The binder covered a patch of strands, loops and a short helix on the tRNA-binding domain of the phenylalanine–tRNA ligase beta subunit from Bdellovibrio bacteriovorus, a surface mixing nonpolar side chains, charged groups and exposed backbone. All structures and binding effects described here are computed predictions, not measurements.

Target sequence: AKDFNHVVIGHILEKDKHPNADKLSLCRVSTGEGVVHQIVCGAQNHKAGDRVIVALPGAVLPGNFAIKKSAVRGVDSAGMLCSLKELGLATESEGIAILPADAPVGKAYA

Starting minibinder, 77 residues: MSLRERFKEAVDRYLDGDDEDPREELRELIQLMSRLMSSEQMRFIKSIMEGDPDTVINFMLNGRANFDEEEEEEEDN

The binder's first helix lay against the target's Lys23, Leu24 and Arg73. Its third and fourth helices flanked the target's Phe65 and Glu86, the fourth also reaching Gly42 and Met80. Each candidate was made from, and compared with, the best design so far, called the reference.

The first candidate had phenylalanine in place of Leu15, proline in place of Asp16, glutamine in place of Phe44 and alanine in place of Arg64. It ranked far worse, and no reliable complex emerged. Asp16 had paired with the target's Arg73 and Phe44 had rested on its Pro62 and Phe65, so losing either the charge or the ring could have contributed.

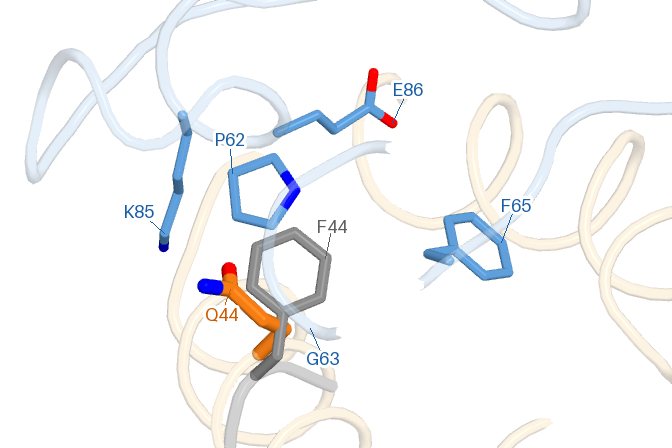
Glutamine in place of Phe44 near the target's Pro62, Phe65 and Glu86, with the old side chain gray, the new one orange and target residues blue. Dashes in these pictures mark polar contacts in a single prediction; some don't hold up in repeat predictions, and the text doesn't count them.

With tyrosine in place of Glu40, alanine in place of Ser47, glutamate in place of Asp54 and tryptophan in place of Asn58, the binder scored below the reference. Its placement was uncertain. Asn58 had hydrogen-bonded to the target backbone at Gly42 and Leu81, a role perhaps ill suited to a bulky indole.

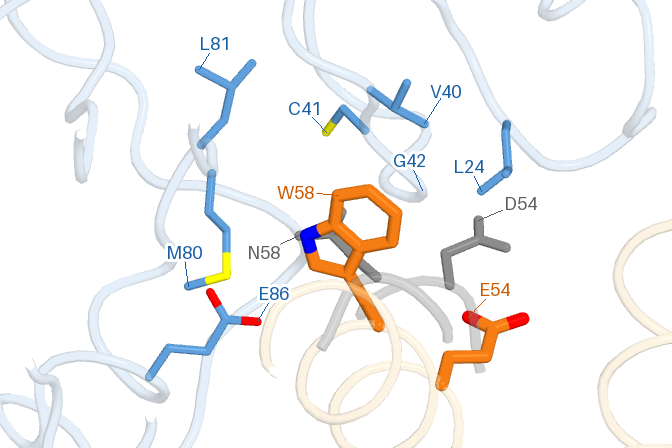
Tryptophan in place of Asn58 and glutamate in place of Asp54, with the target's Gly42, Met80 and Leu81.

Aspartate in place of Leu15, together with lysine in place of Asp52, decreased predicted affinity sharply. Again the model could not settle on a pose. Leu15 had nestled against the target's Leu24 and Arg73, packing that a short carboxylate would probably reproduce poorly, though the charge reversal at 52 may also have mattered.

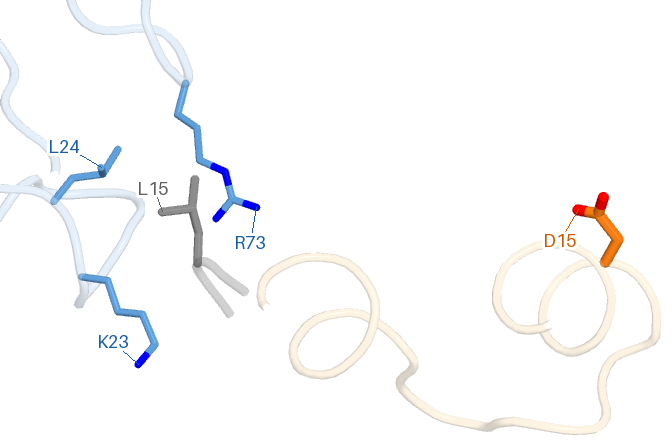
Aspartate in place of Leu15, laid onto the reference pose beside the target's Lys23, Leu24 and Arg73.

Next came proline in place of Asp12, glutamate in place of Tyr14, tyrosine in place of Leu15 and arginine in place of Thr55. This candidate was far inferior by the score and had no dependable pose. Three replacements altered the first helix's contacts, with proline removing a salt bridge to the target's Arg73 and possibly distorting the helix.

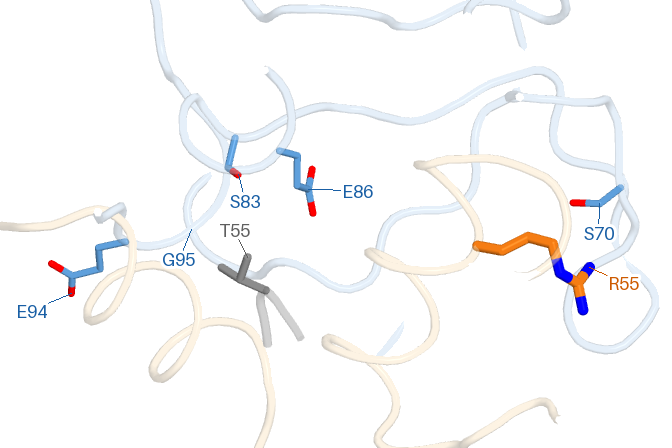
Arginine in place of Thr55, laid onto the reference pose near the target's Ser83, Glu86 and Gly95.

With tyrosine in place of Phe44, aspartate in place of Asn58, isoleucine in place of Phe59 and valine in place of Gly63, the modelled interface improved. Tyr44 kept the ring's packing and added a hydrogen bond to the backbone of the target's Glu86. Asp58 retained the bond to the target's Gly42, lost that to Leu81, and settled against Cys41 and Met80. Ile59 also reached that methionine, while Val63 added contact with the target's Phe65. Credit could not be divided, and all four were carried forward.

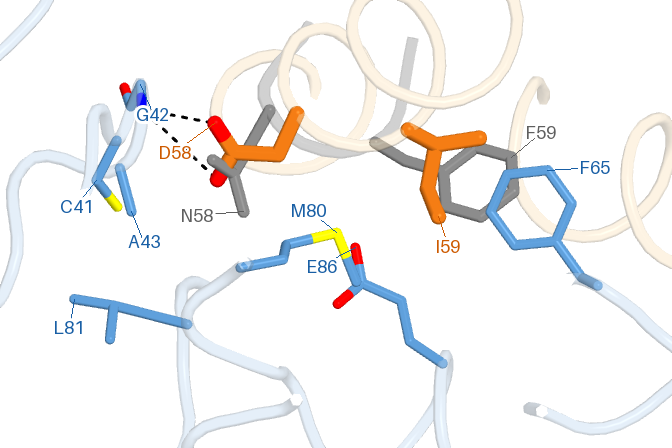
Aspartate in place of Asn58 and isoleucine in place of Phe59, with the target's Cys41, Gly42, Phe65 and Met80.

Alanine in place of Glu69, on its own, scored above the reference and was kept. The glutamate had made no lasting contact, whereas alanine touched the target's Lys68, and the binder's Asn62 now met the target's Ile67. A small, helix-favoring residue may have let the fourth helix sit closer.

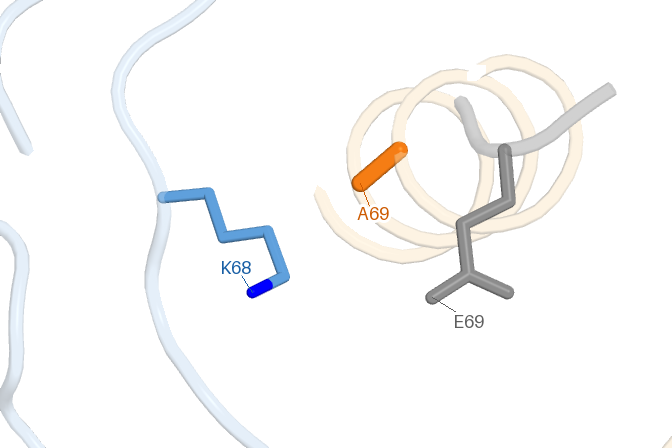
Alanine in place of Glu69 beside the target's Lys68.

A candidate with glutamine in place of Glu40, serine in place of Thr55, methionine in place of Ala65 and arginine in place of Asn66 ranked worse. Met65 reached the target's Ser70 and Val72, but Ser55 only grazed Gly95, where threonine had packed. Arg66 gave up asparagine's hold on the target's Ala66 backbone and Lys68, perhaps repelled by the lysine.

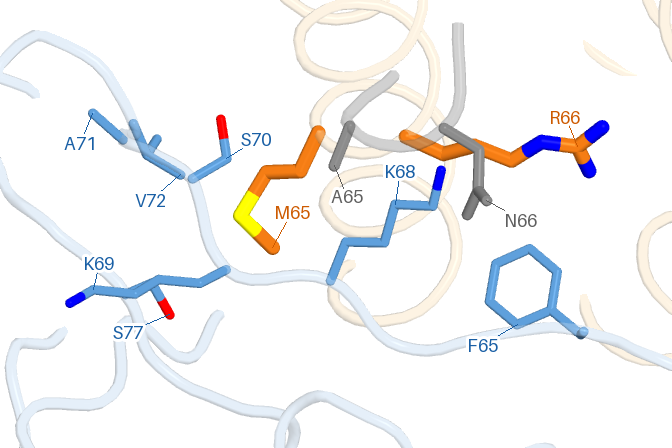
Methionine in place of Ala65 and arginine in place of Asn66, with the target's Lys68, Ser70 and Val72.

Leucine in place of Ala10 and arginine in place of Thr55 greatly increased predicted affinity, giving a new reference. Where threonine had only packed on the target's Gly95, arginine also formed a salt bridge with Glu86, bonded to the Leu81 backbone and lay against Ile96. The binder's Asn62 gained backbone bonds to the target's Ala66 and Lys68. Arg55 seemed the likelier cause, since neither residue at 10 held the target, but it was never tested alone. Its earlier poor showing probably reflected the replacements accompanying it.

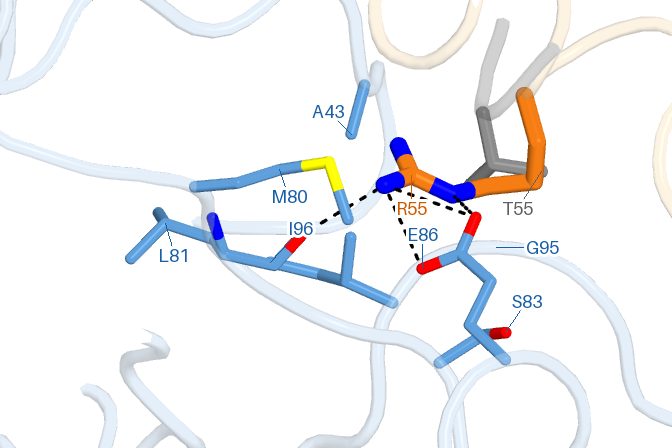
Arginine in place of Thr55 among the target's Leu81, Glu86, Gly95 and Ile96.

With glutamate in place of Asp58 as the only change, the modelled interface deteriorated severely. Glutamate kept the same contacts with the target's Cys41, Gly42 and Met80, but Arg55 lost the target's Ile96, and Asn62 lost Ile67 and the Lys68 bond. The extra methylene may have nudged the helix out of position.

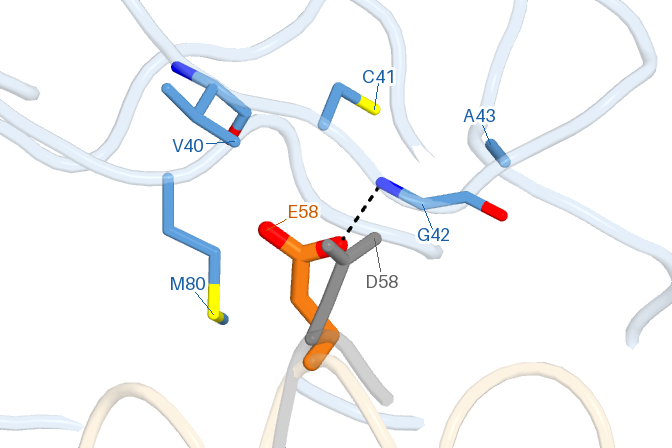
Glutamate in place of Asp58 by the target's Cys41, Gly42 and Met80.

Serine in place of Asp52, paired with aspartate in place of Ala69, scored far below the reference. From its loop, Asp52 had packed on the target's Glu94 and bonded to the Gly95 backbone; serine merely brushed Ser93. Asp69 gained a salt bridge with the target's Lys68, which evidently did not rescue the pair.

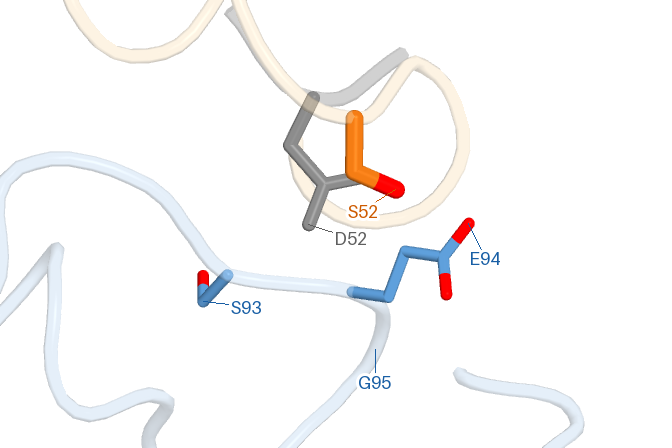
Serine in place of Asp52 near the target's Ser93, Glu94 and Gly95.

Another candidate carried glutamate in place of Asp52, glycine in place of Asp54, leucine in place of Ile57 and valine in place of Leu61, and was inferior by the score. Glu52 traded the target's Gly95 for bonds to Ser83 and Ser93, bringing its negative charge near Glu86. Leu57 shifted from the target's Gly42 toward Lys23, and Val61 no longer reached Leu24. Glycine may also have loosened the helix.

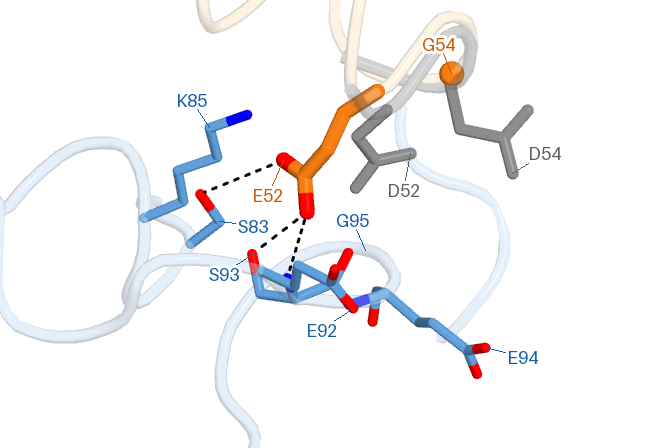
Glutamate in place of Asp52 and glycine in place of Asp54, with the target's Ser83, Lys85, Ser93 and Gly95.

Predicted affinity decreased with tryptophan in place of Asp16 and leucine in place of Ile45. Leu45 preserved contact with the target's Phe65. Trp16 spread over the target's Ala21, Val72 and Arg73 and bonded to the Asn20 backbone, but the aspartate's salt bridge vanished, as did Leu15's packing on that arginine. Broader coverage apparently did not make up for these losses.

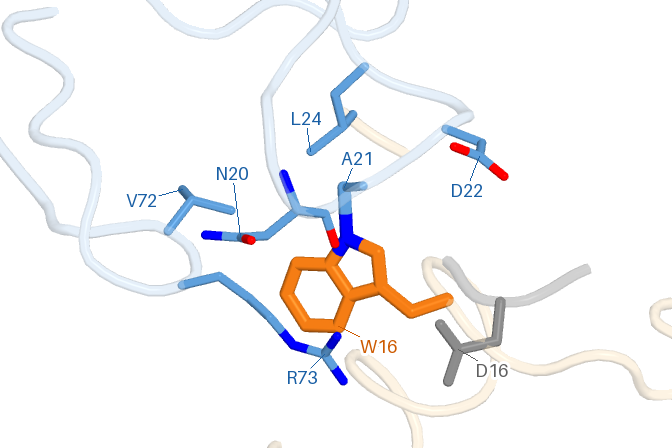
Tryptophan in place of Asp16 with the target's Asn20, Ala21, Val72 and Arg73.

Isoleucine in place of Glu40 and methionine in place of Asp58 made a candidate that ranked far worse. Ile40 scarcely reached the target's Gly63, where glutamate had packed. Met58 still touched the target's Cys41 and Gly42 but lost the hydrogen bond, and both Asp52 and Arg55 lost contacts with the target's Gly95, again suggesting that 58 needed a short polar residue.

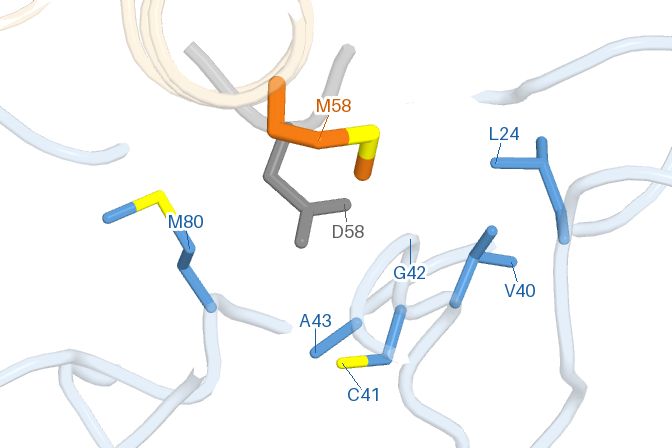
Methionine in place of Asp58 beside the target's Cys41, Gly42 and Met80.

Histidine in place of Asn66, alone, scored below the reference. It kept the backbone bond to the target's Ala66 and the contact with Lys68, but the binder's Ala69 came away from that lysine. The ring may have been too bulky, although the contacts only partly explained the result.

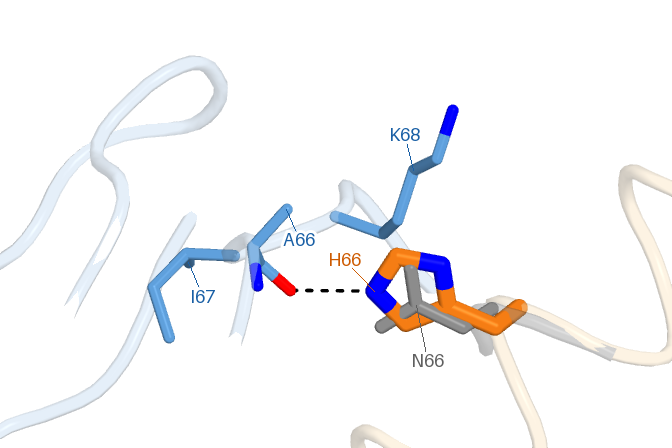
Histidine in place of Asn66 with the target's Ala66, Ile67 and Lys68.

Glutamine in place of Asp16, lysine in place of Tyr44, arginine in place of Asp58 and tryptophan in place of Asn66 greatly decreased predicted affinity. No trustworthy pose remained. A salt bridge partner, an aromatic ring and two compact hydrogen-bonding residues had gone together, so none could be singled out.

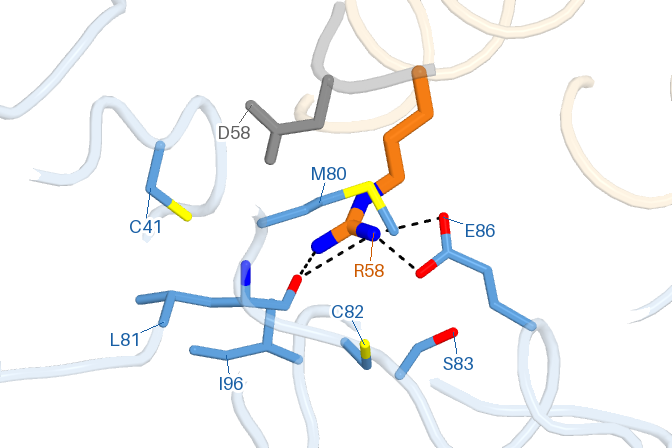
Arginine in place of Asp58 near the target's Cys41, Met80, Leu81 and Glu86.

Valine in place of Ile57 ranked about level with the reference, which was retained. Isoleucine had packed on the target's Leu24 and Gly42, and valine only skimmed them, so this contact seemed to contribute little.

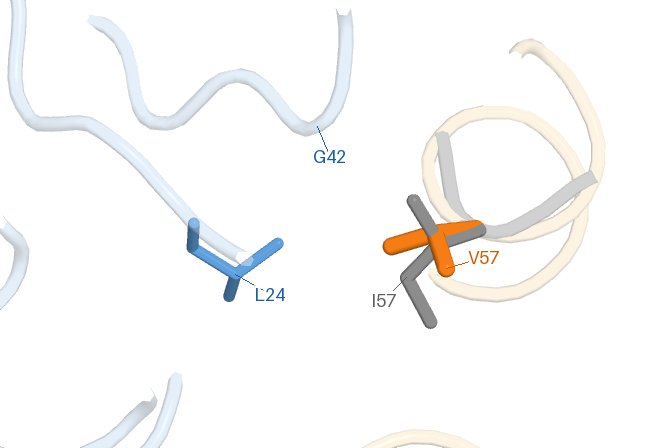
Valine in place of Ile57 beside the target's Leu24 and Gly42.

The best design overall carried Leu10, Tyr44, Arg55, Asp58, Ile59, Val63 and Ala69. It ranked far better than the start, with a confidently predicted interface.

Final sequence: MSLRERFKELVDRYLDGDDEDPREELRELIQLMSRLMSSEQMRYIKSIMEGDPDRVIDIMLNVRANFDAEEEEEEDN

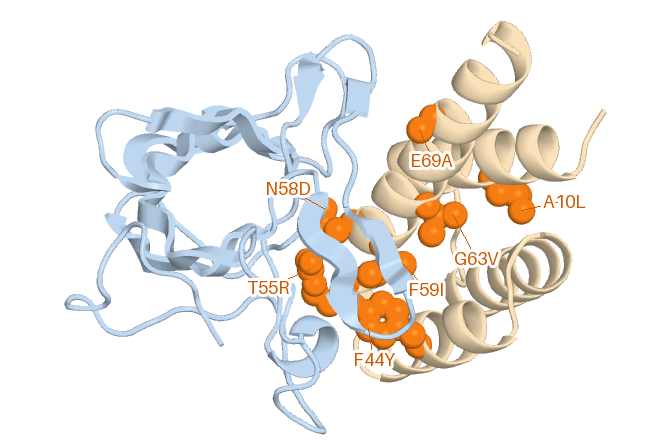
The final complex, with the target pale blue, the binder pale orange and side chains that differ from the start as orange spheres.

For this target, the predictions favored a closely fitted fourth helix: arginine at 55 to meet the target's Glu86, aspartate at 58 against Gly42, asparagines at 62 and 66 bonding to exposed backbone, and alanine at 69. They favored surrounding the target's Phe65 with an aromatic ring at 44 and aliphatic residues at 45, 59 and 63. On less direct evidence, they preferred aspartates at 12 and 16 facing the target's Arg73, leucines at 15 and 61 on Leu24, and aspartate at 52 beside Gly95, while 57 tolerated a smaller residue. They argued against longer side chains at 58, larger ones at 66 and, more tentatively, prolines in the first helix. New contacts were seldom rewarded when established ones were lost.